# Redesigning a minibinder for a conjugal transfer protein

The target is the conjugal transfer protein from Anaeromassilibacillus sp. An172.

Target sequence: MVIKITPKQSKRINALIKKLCCNYVDGSCLLLDDGEEHACVQCISRYGIYCNYFKNAVLPADRELFAEIMQPSRQKRCQICKSYFVPRAKNQRYCPNCAAVQKRKKAAERQRRKRAVQSQAGFRVQP

Starting minibinder: SERMLRVMENIKKKLKMSKEEQKELYEEFSSYLEGEYSSEEFIEFSKALNKYMREFLEKREQQ

The predicted pose of the binder on its target:
């Protein structure tokens, strides 16, 4: 069965292979080595997933890409940036990046409110 | 095996491993590098090595 991919996914797949596939060397595949040089069949493919080793051993390392390709029903849309992500918790509403930003923002606001209450005269609204 | 050693060399170069990191890698996989192997054993070696690479990169990214 050939699982179809988009051009954007193909670029991300090729980057993942270069970074993480232990059998990928300069465009060639050591798994296919029979004494002759063989190209990485997945890297030269633009339309689908053709390498079972990549699909099973490498692709799962990128959870968002894996979900986009293999488990689209597990994706949620970030309420801030509208990017798709795979939630790690049932009620996660923000992608990891936006969630981290919100966490820092709320902590800073709590500190400002604490200081403003203590001084009562120190709070100023900035444009 | 020459093919396994070539994969190991690929990994240390790709991840730009320090000498200490390389030593840990070779110690972890020393049993695979001894003796003869089947095609199935090479696939199992590759799976184990890809898992090691993933964990190595995750650890480095947490720093």
């Amino acid at each position: 069965m050939v699982i179809k991919i988009t051009p954007k996914q193909s670029k991300r797949i090729n980057a993942l292979i270069k970074k993480l596939c232990c059998n990928y060397v300069d465009g060639s595949c050591l798994l296919l080595d029979d004494g002759e040089e063989h190209a990485c069949v997945q890297c030269i493919s633009r339309y689908g997933i053709y390498c079972n080793y990549f699909k099973n051993a490498v692709l799962p390392a990128d959870r968002e890409l894996f979900a986009e390709i293999m488990q689209p029903s597990r994706q949620k849309r970030c309420q801030i940036c509208k990017s798709y992500f795979v939630p790690r918790a049932k009620n996660q509403r923000y992608c990891p990046n936006c969630a981290a930003v919100q966490k820092r923002k709320k902590a800073a606001e709590r500190q400002r409110r604490k200081r403003a209450v203590q001084s009562q005269a120190g709070f100023r609204v900035q444009p | 095996s020459e093919r396994m050693l070539r994969v190991m060399e690929n990994i240390k170069k790709k991840l730009k491993m320090s000498k200490e990191e390389q030593k840990e890698l070779y110690e972890e996989f020393s049993s695979y590098l001894e003796g003869e192997y089947s095609s199935e054993e090479f696939i199992e070696f590759s799976k184990a090595l890809n898992k090691y690479m993933r964990e190595f990169l995750e650890k480095r990214e947490q720093q």

All structures and binding effects here are predicted by computer, not measured in a laboratory.

## Design 1

Q: In which direction does the binder mutation pair Ser46Ala/Met53Asn push predicted binding?

A: Sharply downward, with no reliable bound structure. In the starting binder, both residues sit on helix 3. Ser46 hydrogen-bonds to target Asn23 and, through its backbone, to Tyr53, while Met53 rests against target Leu20 and Cys22. Alanine removes a hydroxyl and asparagine shortens a greasy side chain, so either could be responsible.

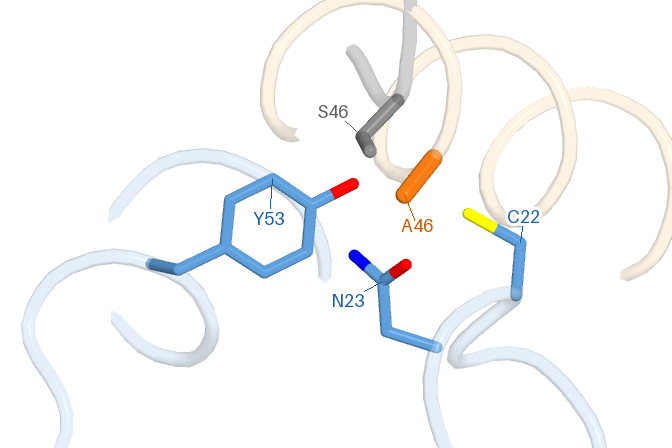
Ser46Ala overlaid on the earlier pose near target Cys22, Asn23 and Tyr53, with the old side chain gray, the new one orange and target residues blue. These views use one predicted model apiece and draw its polar contacts as dashes; the text follows the consensus of the predictions, so the two can differ.

## Design 2

Q: Does Leu49Gly/Met53Lys strengthen or weaken the modelled complex?

A: It weakens it greatly, leaving no dependable binding mode. Binder Leu49 and Met53, a helical turn apart, both cover target Cys22. Glycine strips away a side chain and tends to loosen helices, while lysine brings charge to a contact that probably prefers hydrophobic residues.

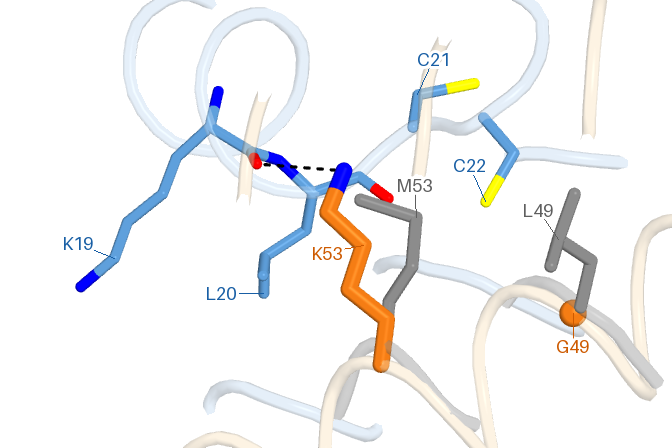
Leu49Gly/Met53Lys beside target Leu20, Cys21 and Cys22.

## Design 3

Q: Is Asn10Gln/Ser46Tyr expected to bind better or worse than the parent sequence, the best design so far?

A: Far worse, and its placement is uncertain. Asn10, on binder helix 1, hydrogen-bonds to the target backbone at Cys22 and Tyr24. Glutamine's extra length may misalign those bonds, and tyrosine may be too large for the space Ser46 occupies.

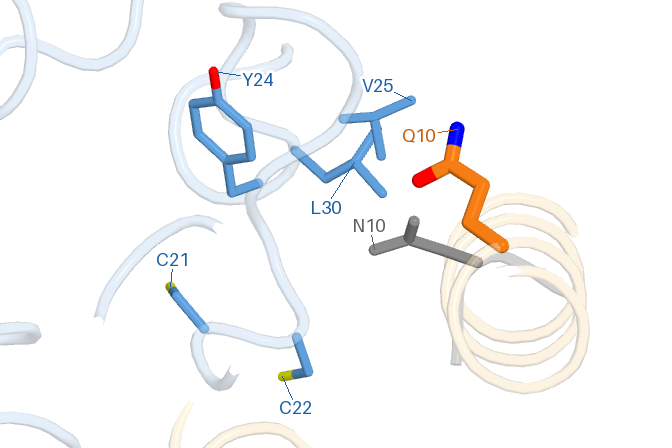
Asn10Gln overlaid on the earlier pose near target Cys22, Tyr24 and Val25.

## Design 4

Q: What does Lys47Tyr/Asn50Gln do to predicted affinity?

A: It raises it, and this design becomes the parent sequence. On binder helix 3, Lys47 only grazes the target, whereas Tyr47 lies against target Tyr53, Asn56 and Ala57. Gln50 keeps asparagine's hydrogen bonds to target Tyr53 and the Leu20 backbone, adds one to the Cys22 backbone, and reaches Ala57 and Val58.

Fuller coverage of this helical patch plausibly outweighs a lost bond between binder Lys14 and the target's Cys21 backbone, though neither mutation can be credited alone.

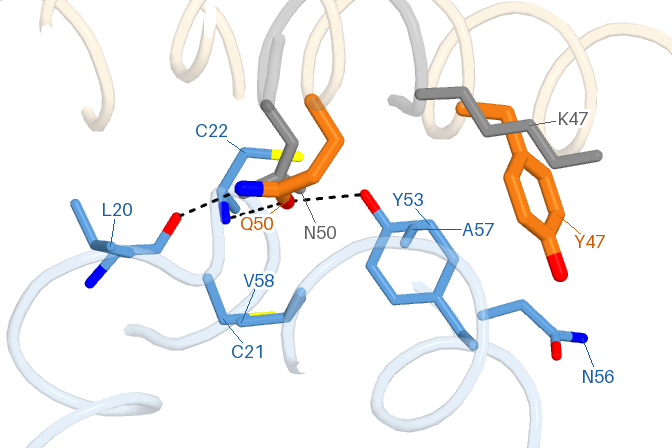
Lys47Tyr/Asn50Gln beside target Leu20, Cys22, Tyr53, Asn56, Ala57 and Val58.

## Design 5

Q: Does Arg6Ile/Gln50Trp make the modelled association less stable?

A: Yes, much less, and no convincing complex emerges. Binder Arg6 leans on target Leu30, which branched isoleucine may struggle to reach. Tryptophan probably cannot reproduce Gln50's hydrogen bonds or fit between the target's Leu20 and Tyr53.

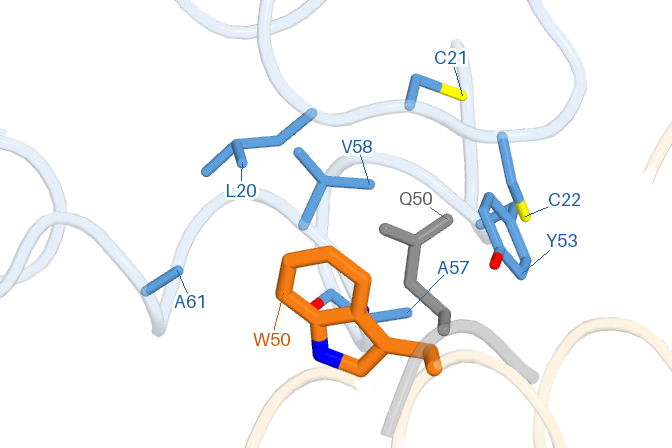
Gln50Trp beside target Leu20, Cys22, Tyr53 and Val58.

## Design 6

Q: Which way does Leu49Glu/Gln50Trp move computed binding?

A: Steeply downward, without a trustworthy bound arrangement. Glutamate puts a charge where binder Leu49 covers target Cys22, likely a costly place to bury one. Trp50 has now fared badly with different partners, which makes its bulk a suspect too.

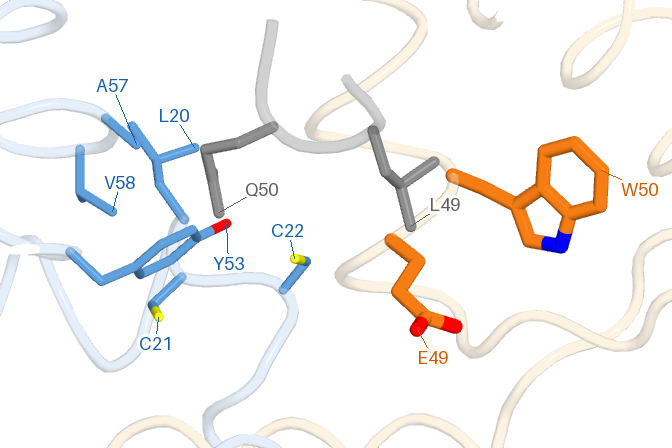
Leu49Glu/Gln50Trp overlaid on the earlier pose near target Leu20, Cys22 and Tyr53.

## Design 7

Q: Is the predicted complex stronger or weaker with Ile11Val/Met53Trp?

A: Weaker. Val11, on binder helix 1, still touches target Cys22, as isoleucine does. Trp53 keeps methionine's contacts with target Leu20 and Cys22 and adds Cys21. The contacts therefore don't explain the decline, although a rigid ring may settle less comfortably than flexible methionine.

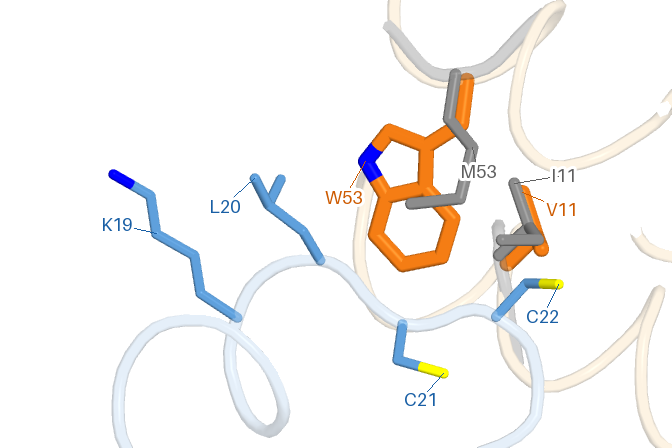
Ile11Val/Met53Trp beside target Leu20, Cys21 and Cys22.

## Design 8

Q: Should we expect Arg3Lys/Ile11Ala to bind better or worse than the parent sequence?

A: Better, and it becomes the new parent sequence. Near the start of binder helix 1, Lys3 keeps arginine's hydrogen bond to the target's Asp33 backbone, adds one to the Leu30 backbone, and leans on Leu30 instead of Asp33. Ala11 scarcely reaches target Cys22.

Elsewhere, binder Lys14 regains its bond to the target's Cys21 backbone, and binder Arg54 meets target Ala57 and Pro60. Binder Asn10, Phe42 and Gln50 lose touch with target Val25, Leu30 and Cys22 respectively, though Gln50's hydrogen bonds survive. The smaller side chains may let the helices settle differently.

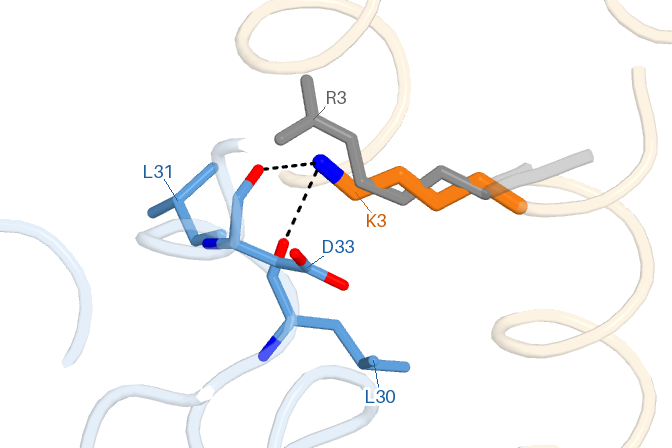
Arg3Lys beside target Leu30, Leu31 and Asp33.

## Design 9

Q: How does Asn10Gly/Gln50Arg affect computed affinity?

A: It lowers it drastically, and the binder finds no clear seat. Both original amides hydrogen-bond to the target backbone around Cys22. Glycine has no side chain to do this, while arginine is longer, charged, and unable to accept hydrogen bonds as glutamine can.

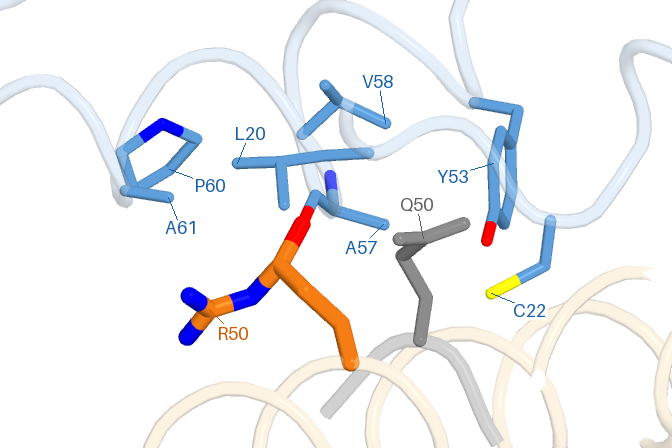
Gln50Arg beside target Leu20, Cys22, Tyr53 and Ala57.

## Design 10

Q: Is the association predicted to be less stable with Ser46Thr/Glu61Ala?

A: No, stability is about the same, and the parent sequence stays. Thr46 retains serine's bonds and adds a side-chain hydrogen bond to target Tyr53. At the end of binder helix 3, Ala61 gives up the salt bridge to target Arg88, and binder Glu58 loses its bridge to target Arg63. These peripheral charge pairs may matter little, or threonine may offset their loss.

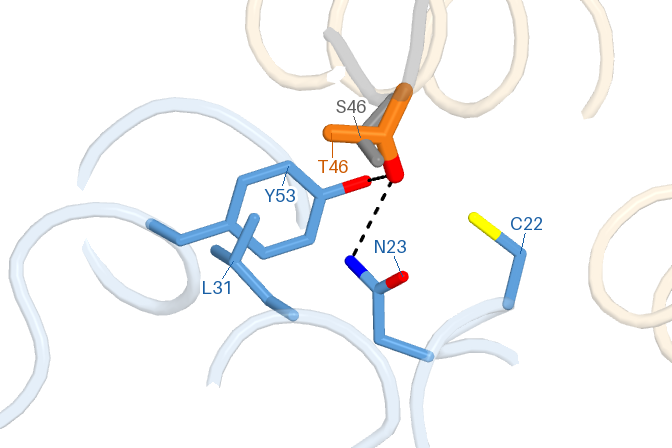
Ser46Thr beside target Asn23, Leu31 and Tyr53.

## Design 11

Q: In which direction does Phe29Met/Ser46Thr push predicted binding?

A: Neither way, so the parent sequence is kept. Position 29, on binder helix 2, makes no lasting target contact with either residue. Thr46 again bonds to target Asn23 and Tyr53, suggesting that a small hydroxyl side chain suits this spot, with no clear benefit from threonine's extra bond.

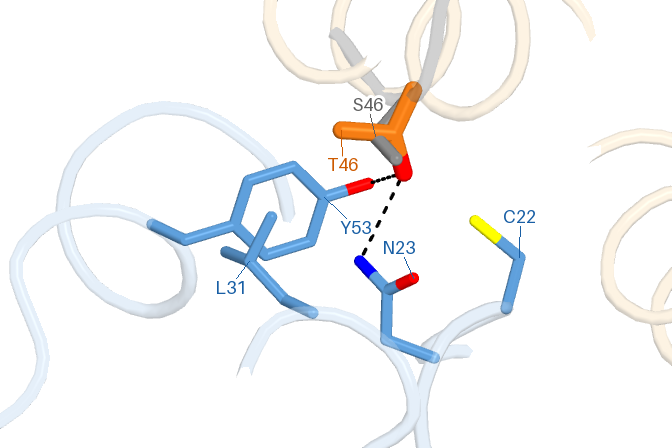
Ser46Thr near target Cys22, Asn23 and Tyr53.

## Design 12

Q: Does Ser46His/Gln50Leu strengthen or weaken the modelled complex?

A: It weakens it severely, leaving the binding mode unresolved. Histidine may crowd the space that binder Ser46 fills beside target Asn23 and Tyr53. Leucine is close to glutamine in size, but its side chain cannot hydrogen-bond to the target's Leu20 and Cys22 backbone.

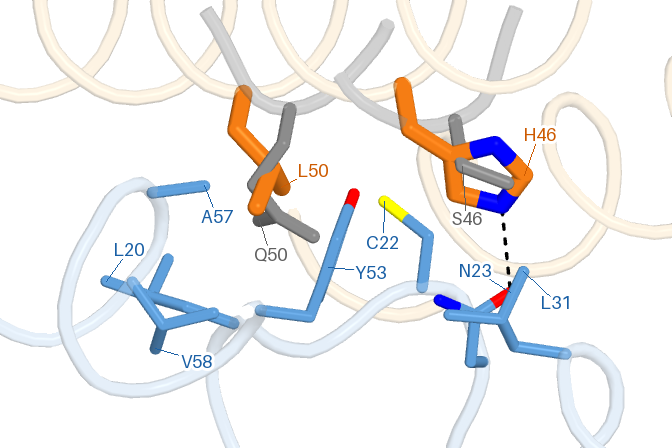
Ser46His/Gln50Leu beside target Leu20, Cys22, Asn23 and Tyr53.

## Design 13

Q: Is Lys3Gln/Gln50Lys predicted to bind better or worse than the parent sequence?

A: Much worse, with no credible docked structure. Gln3 removes the positive group that bonds to the target backbone at Leu30 and Asp33. Lys50 puts a charged donor in place of an amide that both donates and accepts hydrogen bonds, likely a poor match for that partly hydrophobic site.

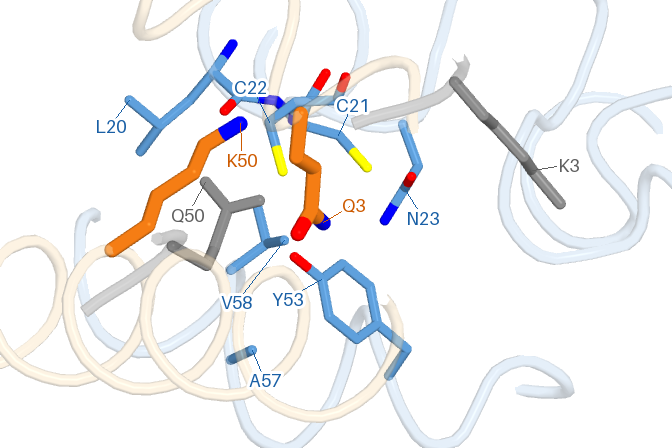
Lys3Gln/Gln50Lys overlaid on the earlier pose, with target Leu20, Cys22 and Tyr53 drawn.

## Design 14

Q: What does Val7Glu/Phe42Gly do to expected affinity?

A: It cuts it sharply, and the complex is poorly defined. Binder Val7 nestles against target Cys22 and Leu30, while binder Phe42 covers target Leu31. Charging one residue and removing the other's ring probably dismantles this hydrophobic patch, and may also unsettle the binder's fold.

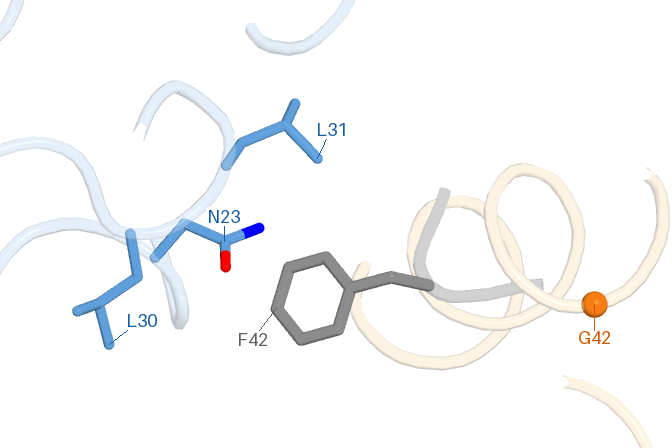
Phe42Gly overlaid on the earlier pose near target Asn23, Leu30 and Leu31.

## Design 15

Q: Does Val7Thr/Tyr47Arg make the computed association less stable?

A: Yes, far less, with no reliable placement of the binder. Threonine has valine's shape but brings a hydroxyl toward target Cys22 and Leu30. Arginine replaces the ring lying against target Tyr53 and Ala57. Added polarity could hurt at either site, although the starting binder accommodates lysine at 47.

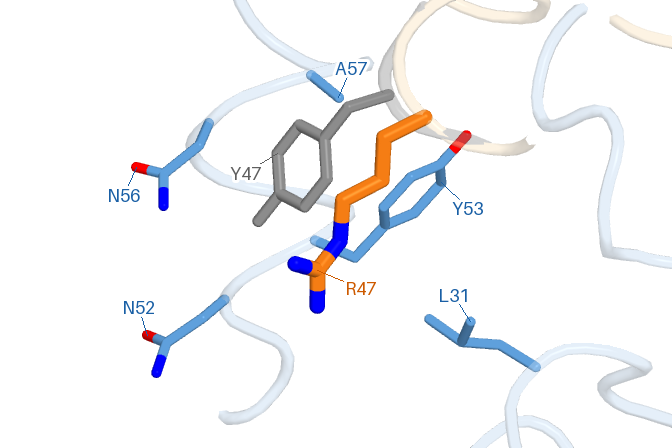
Tyr47Arg overlaid on the earlier pose near target Tyr53, Asn56 and Ala57.

## Design 16

Q: Which way does Ile43Val/Ser46Tyr move modelled binding?

A: Far downward, and no dependable complex forms. Binder Ile43 only brushes target Leu31, so trimming it seems a mild change. Tyr46, also present in design 3, is the likelier cause, since its ring may not fit beside target Asn23 and Tyr53.

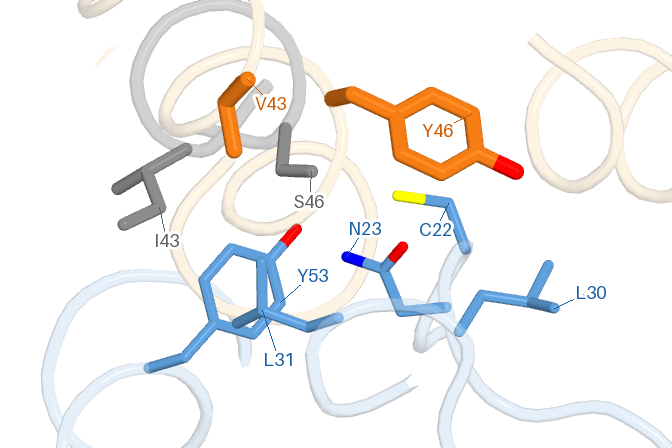
Ile43Val/Ser46Tyr overlaid on the earlier pose near target Asn23, Leu31 and Tyr53.

## Design 17

Q: Is the predicted complex stronger or weaker with Glu2Arg/Gln50Asn?

A: Neither, and the parent sequence stands. Binder position 2 has no persistent target contact before or after. Asn50 preserves the hydrogen bonds to target Leu20, Cys22 and Tyr53, while giving up Ala57 and Val58 and touching Cys22. The amide thus seems more important than its reach.

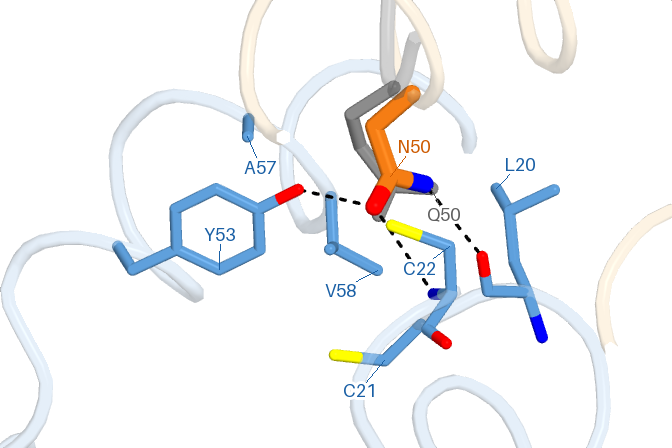
Gln50Asn beside target Leu20, Cys22, Tyr53 and Val58.

## Design 18

Q: Should we expect Lys3Arg/Glu58Ile to bind better or worse than the parent sequence?

A: About equally, so neither mutation is kept. Arg3 bonds to the target backbone at Leu31 as well as Leu30 and Asp33, while Ile58 drops the salt bridge to target Arg63. Either positive residue appears workable at binder position 3, hinting that Ala11 contributed in design 8, though it is never tested alone.

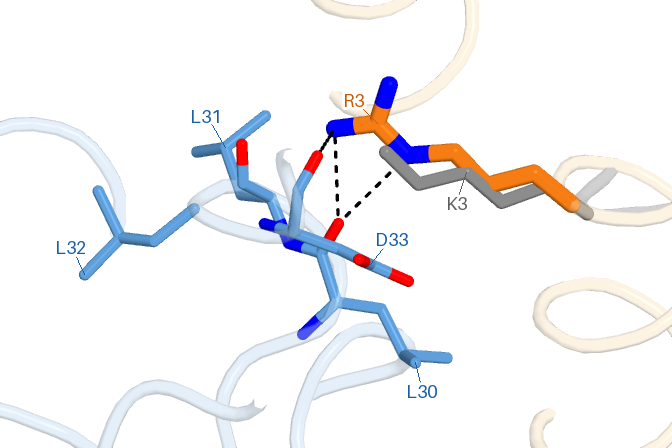
Lys3Arg beside target Leu30, Leu31 and Asp33.

## Design 19

Q: How does Ser46Thr/Gln50Asn affect predicted affinity?

A: It lowers it, although each mutation is tolerated in earlier pairings. Thr46 now touches target Asn23 without hydrogen-bonding to it, keeping only its backbone bond to Tyr53. Asn50 again falls short of target Ala57 and Val58, and binder Lys14 loses target Leu20 and Cys21. A new salt bridge from binder Arg6 to target Asp33 apparently cannot compensate. Sitting a turn apart, positions 46 and 50 may constrain each other.

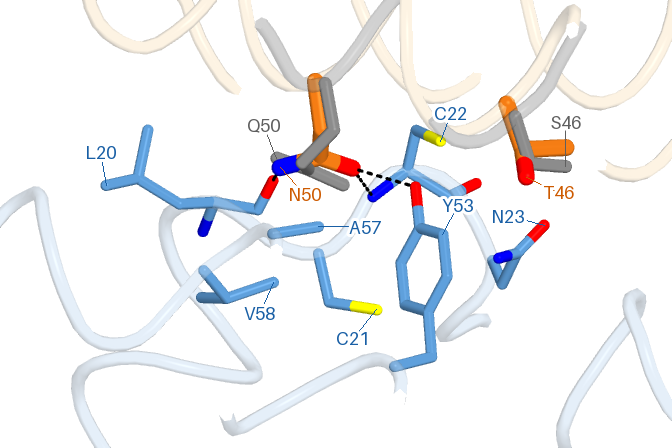
Ser46Thr/Gln50Asn beside target Leu20, Cys22, Asn23, Tyr53 and Ala57.

## The final design

Design 8 is the best overall, carrying Arg3Lys/Ile11Ala/Lys47Tyr/Asn50Gln. It is predicted to bind far better than the starting minibinder, with a confidently modelled interface.

Final sequence: SEKMLRVMENAKKKLKMSKEEQKELYEEFSSYLEGEYSSEEFIEFSYALQKYMREFLEKREQQ

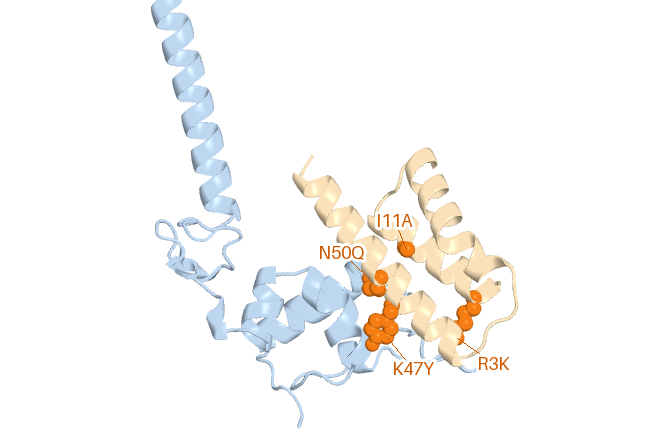
The final complex, with the target pale blue, the binder pale orange and side chains that differ from the start as orange spheres.

## What this target wants from a binder

The predictions favor binder helices 1 and 3 closing around the target loop that holds Cys22. On helix 3, they favor a small hydroxyl at 46 for target Asn23 and an amide at 50 for target Leu20, Cys22 and Tyr53. Serine with glutamine does well, ideally beside Tyr47. On helix 1, the best design uses Lys3, Asn10 and Lys14 to hydrogen-bond to the target backbone, with a small alanine at 11.

Around these bonds, binder Val7, Phe42, Leu49 and Met53 provide hydrophobic cover for target Leu20, Cys22, Leu30 and Leu31. The salt bridges from binder Glu58 and Glu61 look more expendable.

Because mutations come in pairs, individual blame remains an inference. Still, the predictions argue against rings or alanine at 46, anything tried at 50 other than an amide, replacing Asn10, tryptophan at 53, and polar residues or glycine at the hydrophobic positions.